Interviewer: The binder, an antibody Fv, covers a patch of loops on a pentapeptide repeat-containing protein from Nostoc, where acidic and basic side chains lie alongside a tyrosine and a cysteine.

The target is: MDRVNRDELIRRCAAGERNFAGFKLDGDLSGIDLSGADLTGNDMEEFYLASAILKRVNLVNAKLFEACLDGTDLTKADLIGADLRRARLDVANLTNADLRGARFHNTRFHKANLIGANLSGTNLGGCDF

The starting design is: VH: QVQLQESGPGLVAPSQSLSITCTVSGFSLTEYDVNWVRQPPGKGLEWLGMIEPDGDTYYNSALKSRLSISKDNSKSQVFLKMNSLHTDDTARYYCARSRLGPMDYWGQGTTVTVSS VL: DIVLTQSPASLSASVGETVTITCRASGNIGRYLAWYQQKQGKSPQLLVYYSKILADGVPSRFSGSGSGTQYSLKINSLQPDDFGSYYCQHTYDYPYTFGGGTKLEIK

Co-folded model of the target and the binder:
Amino acid sequence: MDRVNRDELIRRCAAGERNFAGFKLDGDLSGIDLSGADLTGNDMEEFYLASAILKRVNLVNAKLFEACLDGTDLTKADLIGADLRRARLDVANLTNADLRGARFHNTRFHKANLIGANLSGTNLGGCDF
Amino acid sequence: QVQLQESGPGLVAPSQSLSITCTVSGFSLTEYDVNWVRQPPGKGLEWLGMIEPDGDTYYNSALKSRLSISKDNSKSQVFLKMNSLHTDDTARYYCARSRLGPMDYWGQGTTVTVSS
Amino acid sequence: DIVLTQSPASLSASVGETVTITCRASGNIGRYLAWYQQKQGKSPQLLVYYSKILADGVPSRFSGSGSGTQYSLKINSLQPDDFGSYYCQHTYDYPYTFGGGTKLEIK
């Protein structure tokens, strides 16, 4: 499994690289712009992604258990099947995000923007809005 | 550059009300929270409350009945009001900016003495 | 409300020593814990947030650790400028609360 630290990830994204599925990333991705990146299935449990710019990111089946996604911009992000149990998404922008089949349990969405988000097939029990 | 500055009355009599103004620059009150924290002489920090970008407020549980926080976004000012003062309210009062929890910028604080 | 218990309340150490300060939460707050430094006569300054992330400009001899209910701040190779008071604070839920503080004094 290839590892990419935060500085290398920023450099590779600036160079136009977008495919990071299957890489092991550092746990602090706060404030980073990964818009359009492919992070399919990545293990990001307990990651700190606060204020990251993740527009149109592919997070299909991503492992985000207990991750901090506060203030993220997830506009039009693909989160199909993502594990968001116990994650925090306070004030996140999820406008037009695809959350079909995502897992929620004790997930926090305090003041998150969910306009146009697709929540089909999800269970929002125990979530805080 | 981010700055916060508190302005208060200095000396206040018991049973009166305290009003402190926090004037901010370098950031917008529509994007950041502002917290109020006090510190009695020789003692630790006590969180008093905060106001969120949308105007929602949250308060210290023990002081909630005496506290009011408000703001004027256009003037870049946040206001703390505390009623029914007693001498235990003597402290240095700080405002501090946060976004989603940690307080990254603090004012210098203003000392309020409650004495007859 | 979450109660944060800091230990020790005060401690004396020499320049060049390594010290550890602990913070215990009365309930699970995950990694939503911050550390502040307050030098005498000054405002608090953020050192660590999300239990382990150093704030901008903080030297790497500071490190935070912990999750759940137990947290530590470690200061390697103490410098004269490190003496003062240290506070933990949680940002898990309202109200926010501070620990009681740890006063670090020069020996």

How do they meet?

Designer: Numbering sequentially along each chain, heavy-chain E52, D54 and D56 form salt bridges with target K111, while the light chain covers target Y48, C68, R88 and R108. All structures and binding effects here are computed, not measured.

Interviewer: Light-chain Y94, in CDR-L3, has no steady target contact. What does Y94N do to affinity?

Designer: It raises predicted affinity and becomes the running best. The asparagine makes no steady contact either. Light-chain Y50 newly meets target F47, so the benefit may be indirect.

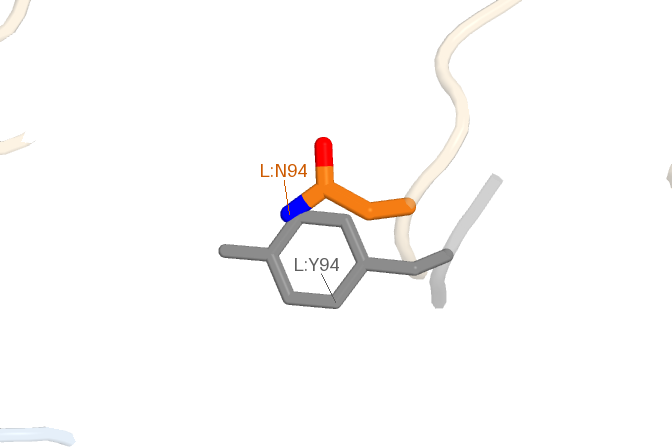
Light-chain Y94N, old side chain gray and new orange, with no target residue (blue in other close-ups) near enough to draw. These views use one predicted model apiece and draw its polar contacts as dashes; the text goes by what most predictions agree on, which may be fewer bonds.

Interviewer: Light-chain T91 has a backbone hydrogen bond to target R88, and light-chain D93 now only grazes target R108. Does T91H+D93Y make binding less effective?

Designer: No, it is predicted to be about equally effective, so the running best stays. Both contacts persist, plausibly because neither depends much on the side chain here.

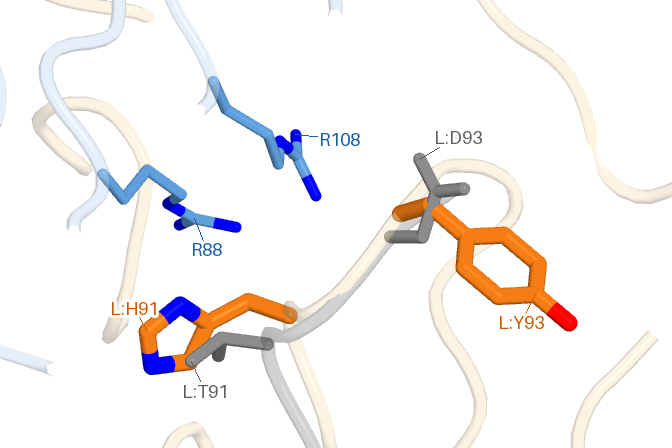
Light-chain T91H+D93Y with target R88 and R108.

Interviewer: Heavy-chain L100, in CDR-H3, rests against target D70. Is L100G an improvement or a regression?

Designer: A large predicted regression. The candidate cannot be placed reliably on the target, so its contacts are unknown. Glycine removes the side chain and may loosen the loop.

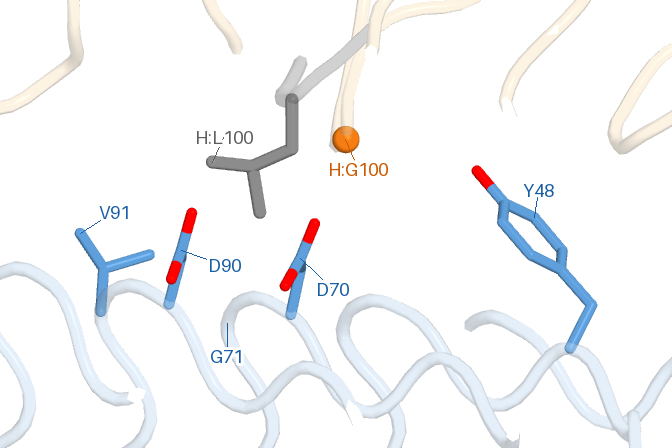
Heavy-chain L100G with target Y48, D70, D90 and V91.

Interviewer: Heavy-chain Y58, in CDR-H2, brushes target K111. Is Y58A harmful or helpful?

Designer: Roughly neutral in the prediction, and not kept. Alanine has no steady contact, suggesting the ring contributes little.

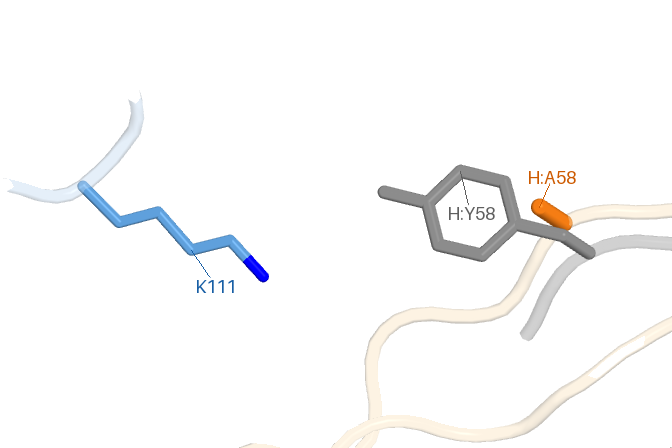
Heavy-chain Y58A with target K111.

Interviewer: Light-chain Y32, in CDR-L1, lies against target C68 and R88. Is the Y32R candidate a stronger binder?

Designer: No, it is predicted to be far weaker. Arginine reaches the same residues but puts positive charge beside R88, a likely repulsion. Light-chain R31 also loses its hydrogen bond to the backbone of target E46, and light-chain Y50 leaves target F47.

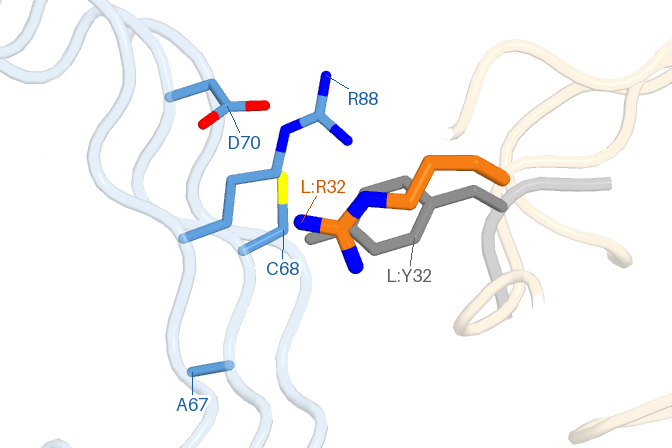
Light-chain Y32R with target C68, D70 and R88.

Interviewer: Back to heavy-chain L100, against target D70. How does L100R change affinity?

Designer: The prediction is that it rises, making this the running best. Arginine forms a salt bridge with target D90, a backbone hydrogen bond with target R88 and a contact with target V91. These apparently outweigh the like charge of nearby target K111 and the loss of the same light-chain R31 and Y50 contacts.

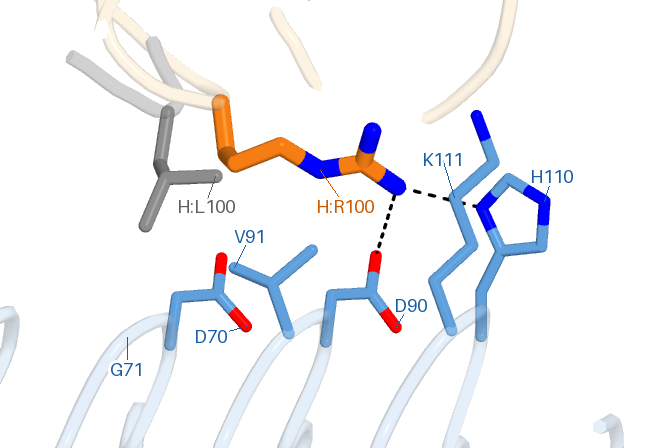
Heavy-chain L100R with target D70, D90, V91 and K111.

Interviewer: In this running best, light-chain D93 forms a salt bridge with target R108. What does D93L do to affinity?

Designer: It lowers computed affinity. Leucine only skims R108, though light-chain R31 regains its bond to target E46. Losing the charge pair is the likely cost; the earlier tyrosine replaces an aspartate that is hardly engaged, which may explain its tolerance.

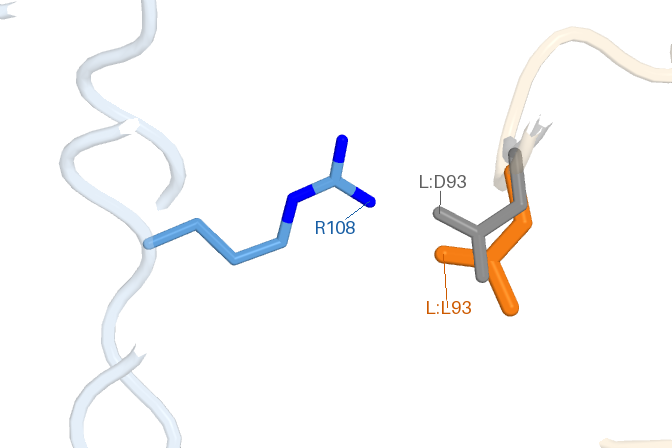
Light-chain D93L with target R108.

Interviewer: Heavy-chain P53 has no steady contact, while heavy-chain R100 engages target R88, D90 and V91. Does P53S+R100L make binding less effective?

Designer: Yes, less effective as modelled. Serine makes no steady contact, and leucine returns to target D70. Losing arginine's interactions probably matters, though serine may share the blame.

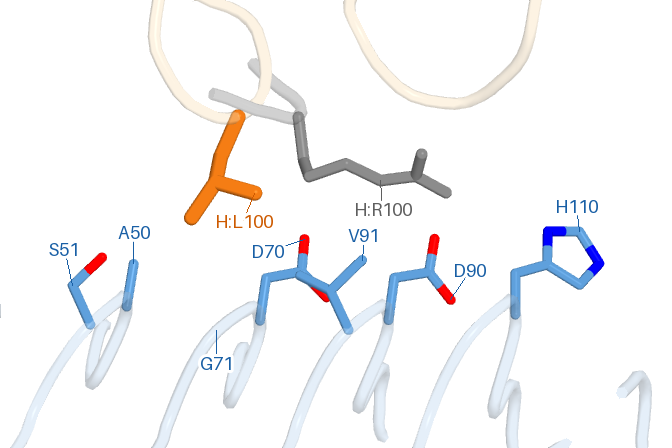
Heavy-chain R100L with target D70, D90 and V91.

Interviewer: Heavy-chain R99 hydrogen-bonds to target S51, and its neighbour R100 pairs with target D90. Is R99K+R100M an improvement or a regression?

Designer: A predicted regression. Lysine loses S51, and methionine settles against target D70 without the salt bridge, although light-chain R31 recovers its bond to target E46. Either substitution could be responsible.

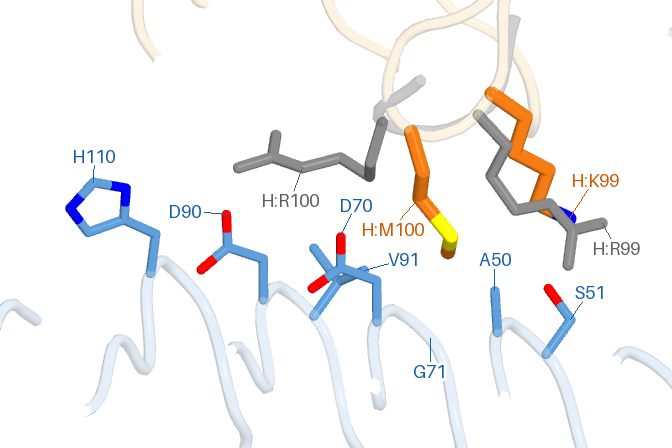
Heavy-chain R99K+R100M with target S51, D70, D90 and V91.

Interviewer: Heavy-chain Y58 now lightly touches target H110. Is Y58F harmful or helpful?

Designer: Neither, by prediction, so tyrosine stays. Phenylalanine has no steady contact. Together with the alanine result, this suggests a peripheral position.

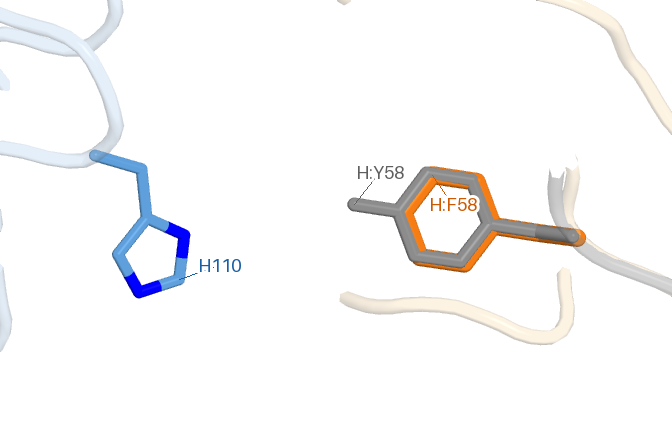
Heavy-chain Y58F with target H110.

Interviewer: Light-chain Y49, in the framework, and Y50, in CDR-L2, both press against target Y48. Y50 also meets target C68 and hydrogen-bonds to the backbones of target E46 and E66. Is Y49F+Y50F a stronger binder?

Designer: Yes, it is predicted to be stronger, and becomes the running best. Both rings keep their packing without the hydroxyls. Heavy-chain R99 adds packing against target S51, and light-chain R31 bonds to target E46 again. The rings seem to matter more than the lost hydrogen bonds, but neither substitution can be credited alone.

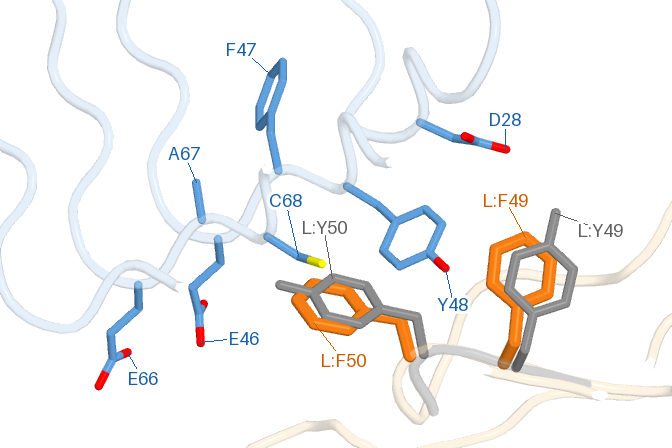
Light-chain Y49F+Y50F with target E46, Y48, E66 and C68.

Interviewer: Light-chain F50 now sits against target Y48 and C68. How does F50T change affinity?

Designer: It is expected to lower it sharply. Threonine keeps Y48 but loses C68, and a new salt bridge from light-chain K52 to target E46 does not compensate. The small side chain probably cannot fill the ring's space.

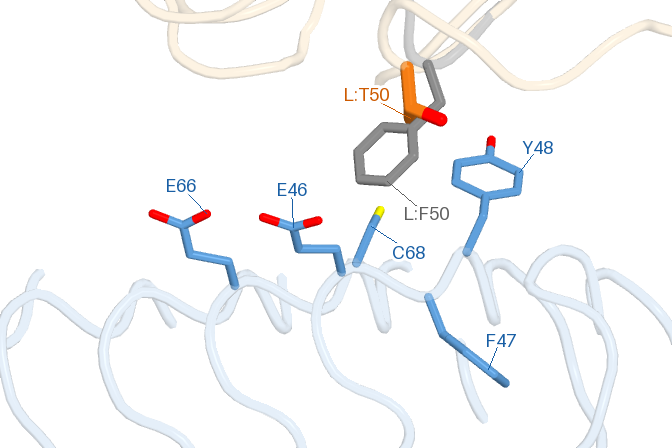
Light-chain F50T with target E46, Y48 and C68.

Interviewer: Light-chain Y92, in CDR-L3, makes backbone hydrogen bonds to target R88 and R108. What does Y92D do to affinity?

Designer: It lowers predicted affinity. Both bonds survive, and an acid would seem to suit two arginines, so the contacts do not explain this.

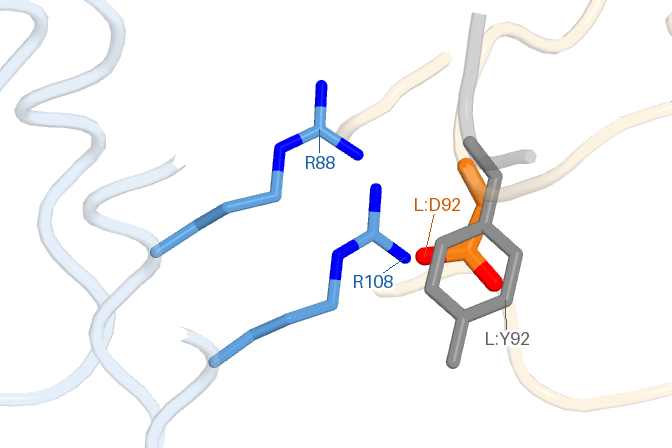
Light-chain Y92D with target R88 and R108.

Interviewer: Heavy-chain P102, in CDR-H3, just reaches target Y48. Does P102L make binding less effective?

Designer: Yes, according to the prediction. Leucine's contact is equally slight, but heavy-chain R99 loses target S51, and heavy-chain R100 trades its salt bridge with target D90 for contacts with target Y48 and A50. Proline may hold the loop in shape.

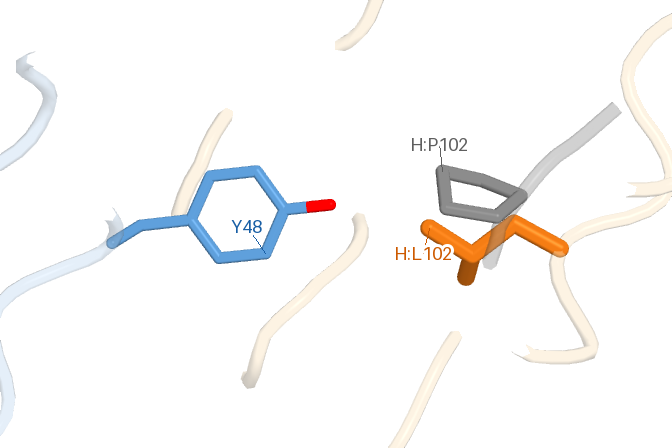
Heavy-chain P102L with target Y48.

Interviewer: Heavy-chain D54, in CDR-H2, pairs with target K111. Is D54M an improvement or a regression?

Designer: A regression in modelled binding. Methionine makes no steady contact, and heavy-chain E52 also loses K111, suggesting the acids work together. A few contacts form elsewhere, but heavy-chain R99 loses its hydrogen bond to target S51, and heavy-chain R100 its salt bridge with target D90.

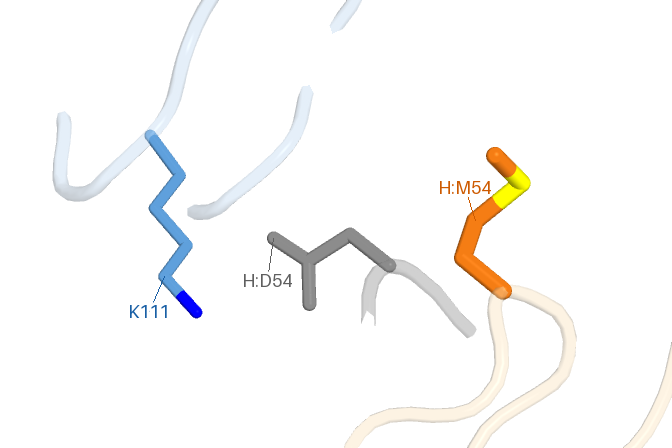
Heavy-chain D54M with target K111.

Interviewer: Which candidate is best overall?

Designer: The one carrying heavy-chain L100R and light-chain Y49F+Y50F+Y94N. It is predicted to bind far better than the start, with a confidently modelled interface.

Its sequence is: VH: QVQLQESGPGLVAPSQSLSITCTVSGFSLTEYDVNWVRQPPGKGLEWLGMIEPDGDTYYNSALKSRLSISKDNSKSQVFLKMNSLHTDDTARYYCARSRRGPMDYWGQGTTVTVSS VL: DIVLTQSPASLSASVGETVTITCRASGNIGRYLAWYQQKQGKSPQLLVFFSKILADGVPSRFSGSGSGTQYSLKINSLQPDDFGSYYCQHTYDNPYTFGGGTKLEIK

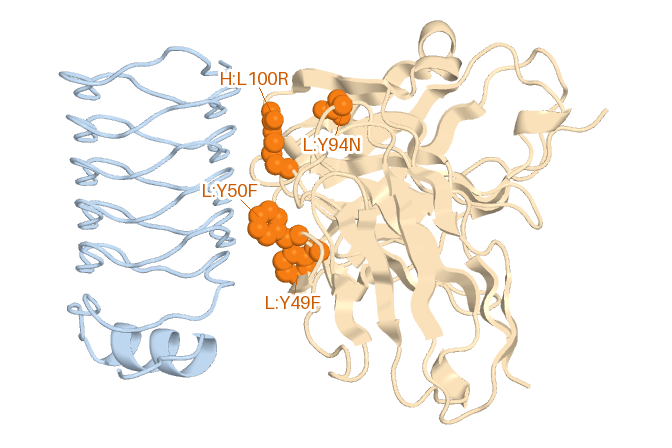
The final complex, target pale blue and binder pale orange, with side chains that differ from the start as orange spheres.

Interviewer: What does this target want from a binder?

Designer: On the heavy chain, the predictions favor matched charges: acids at 52, 54 and 56 around target K111, and arginine at 100 reaching target D90. They also favor keeping R99 beside target S51 and proline at 102, while position 58 tolerates change.

On the light chain, they favor aromatic rings at 32, 49 and 50 over target Y48, C68 and R88, with phenylalanine at the latter two. Positions 91 and 92 supply backbone hydrogen bonds to the target's arginines, and asparagine is preferred to tyrosine at 94.

They disfavor positive charge at light-chain 32, a small side chain at light-chain 50, aspartate at light-chain 92, glycine at heavy-chain 100, and trading a salt-bridging acid for a hydrophobic residue.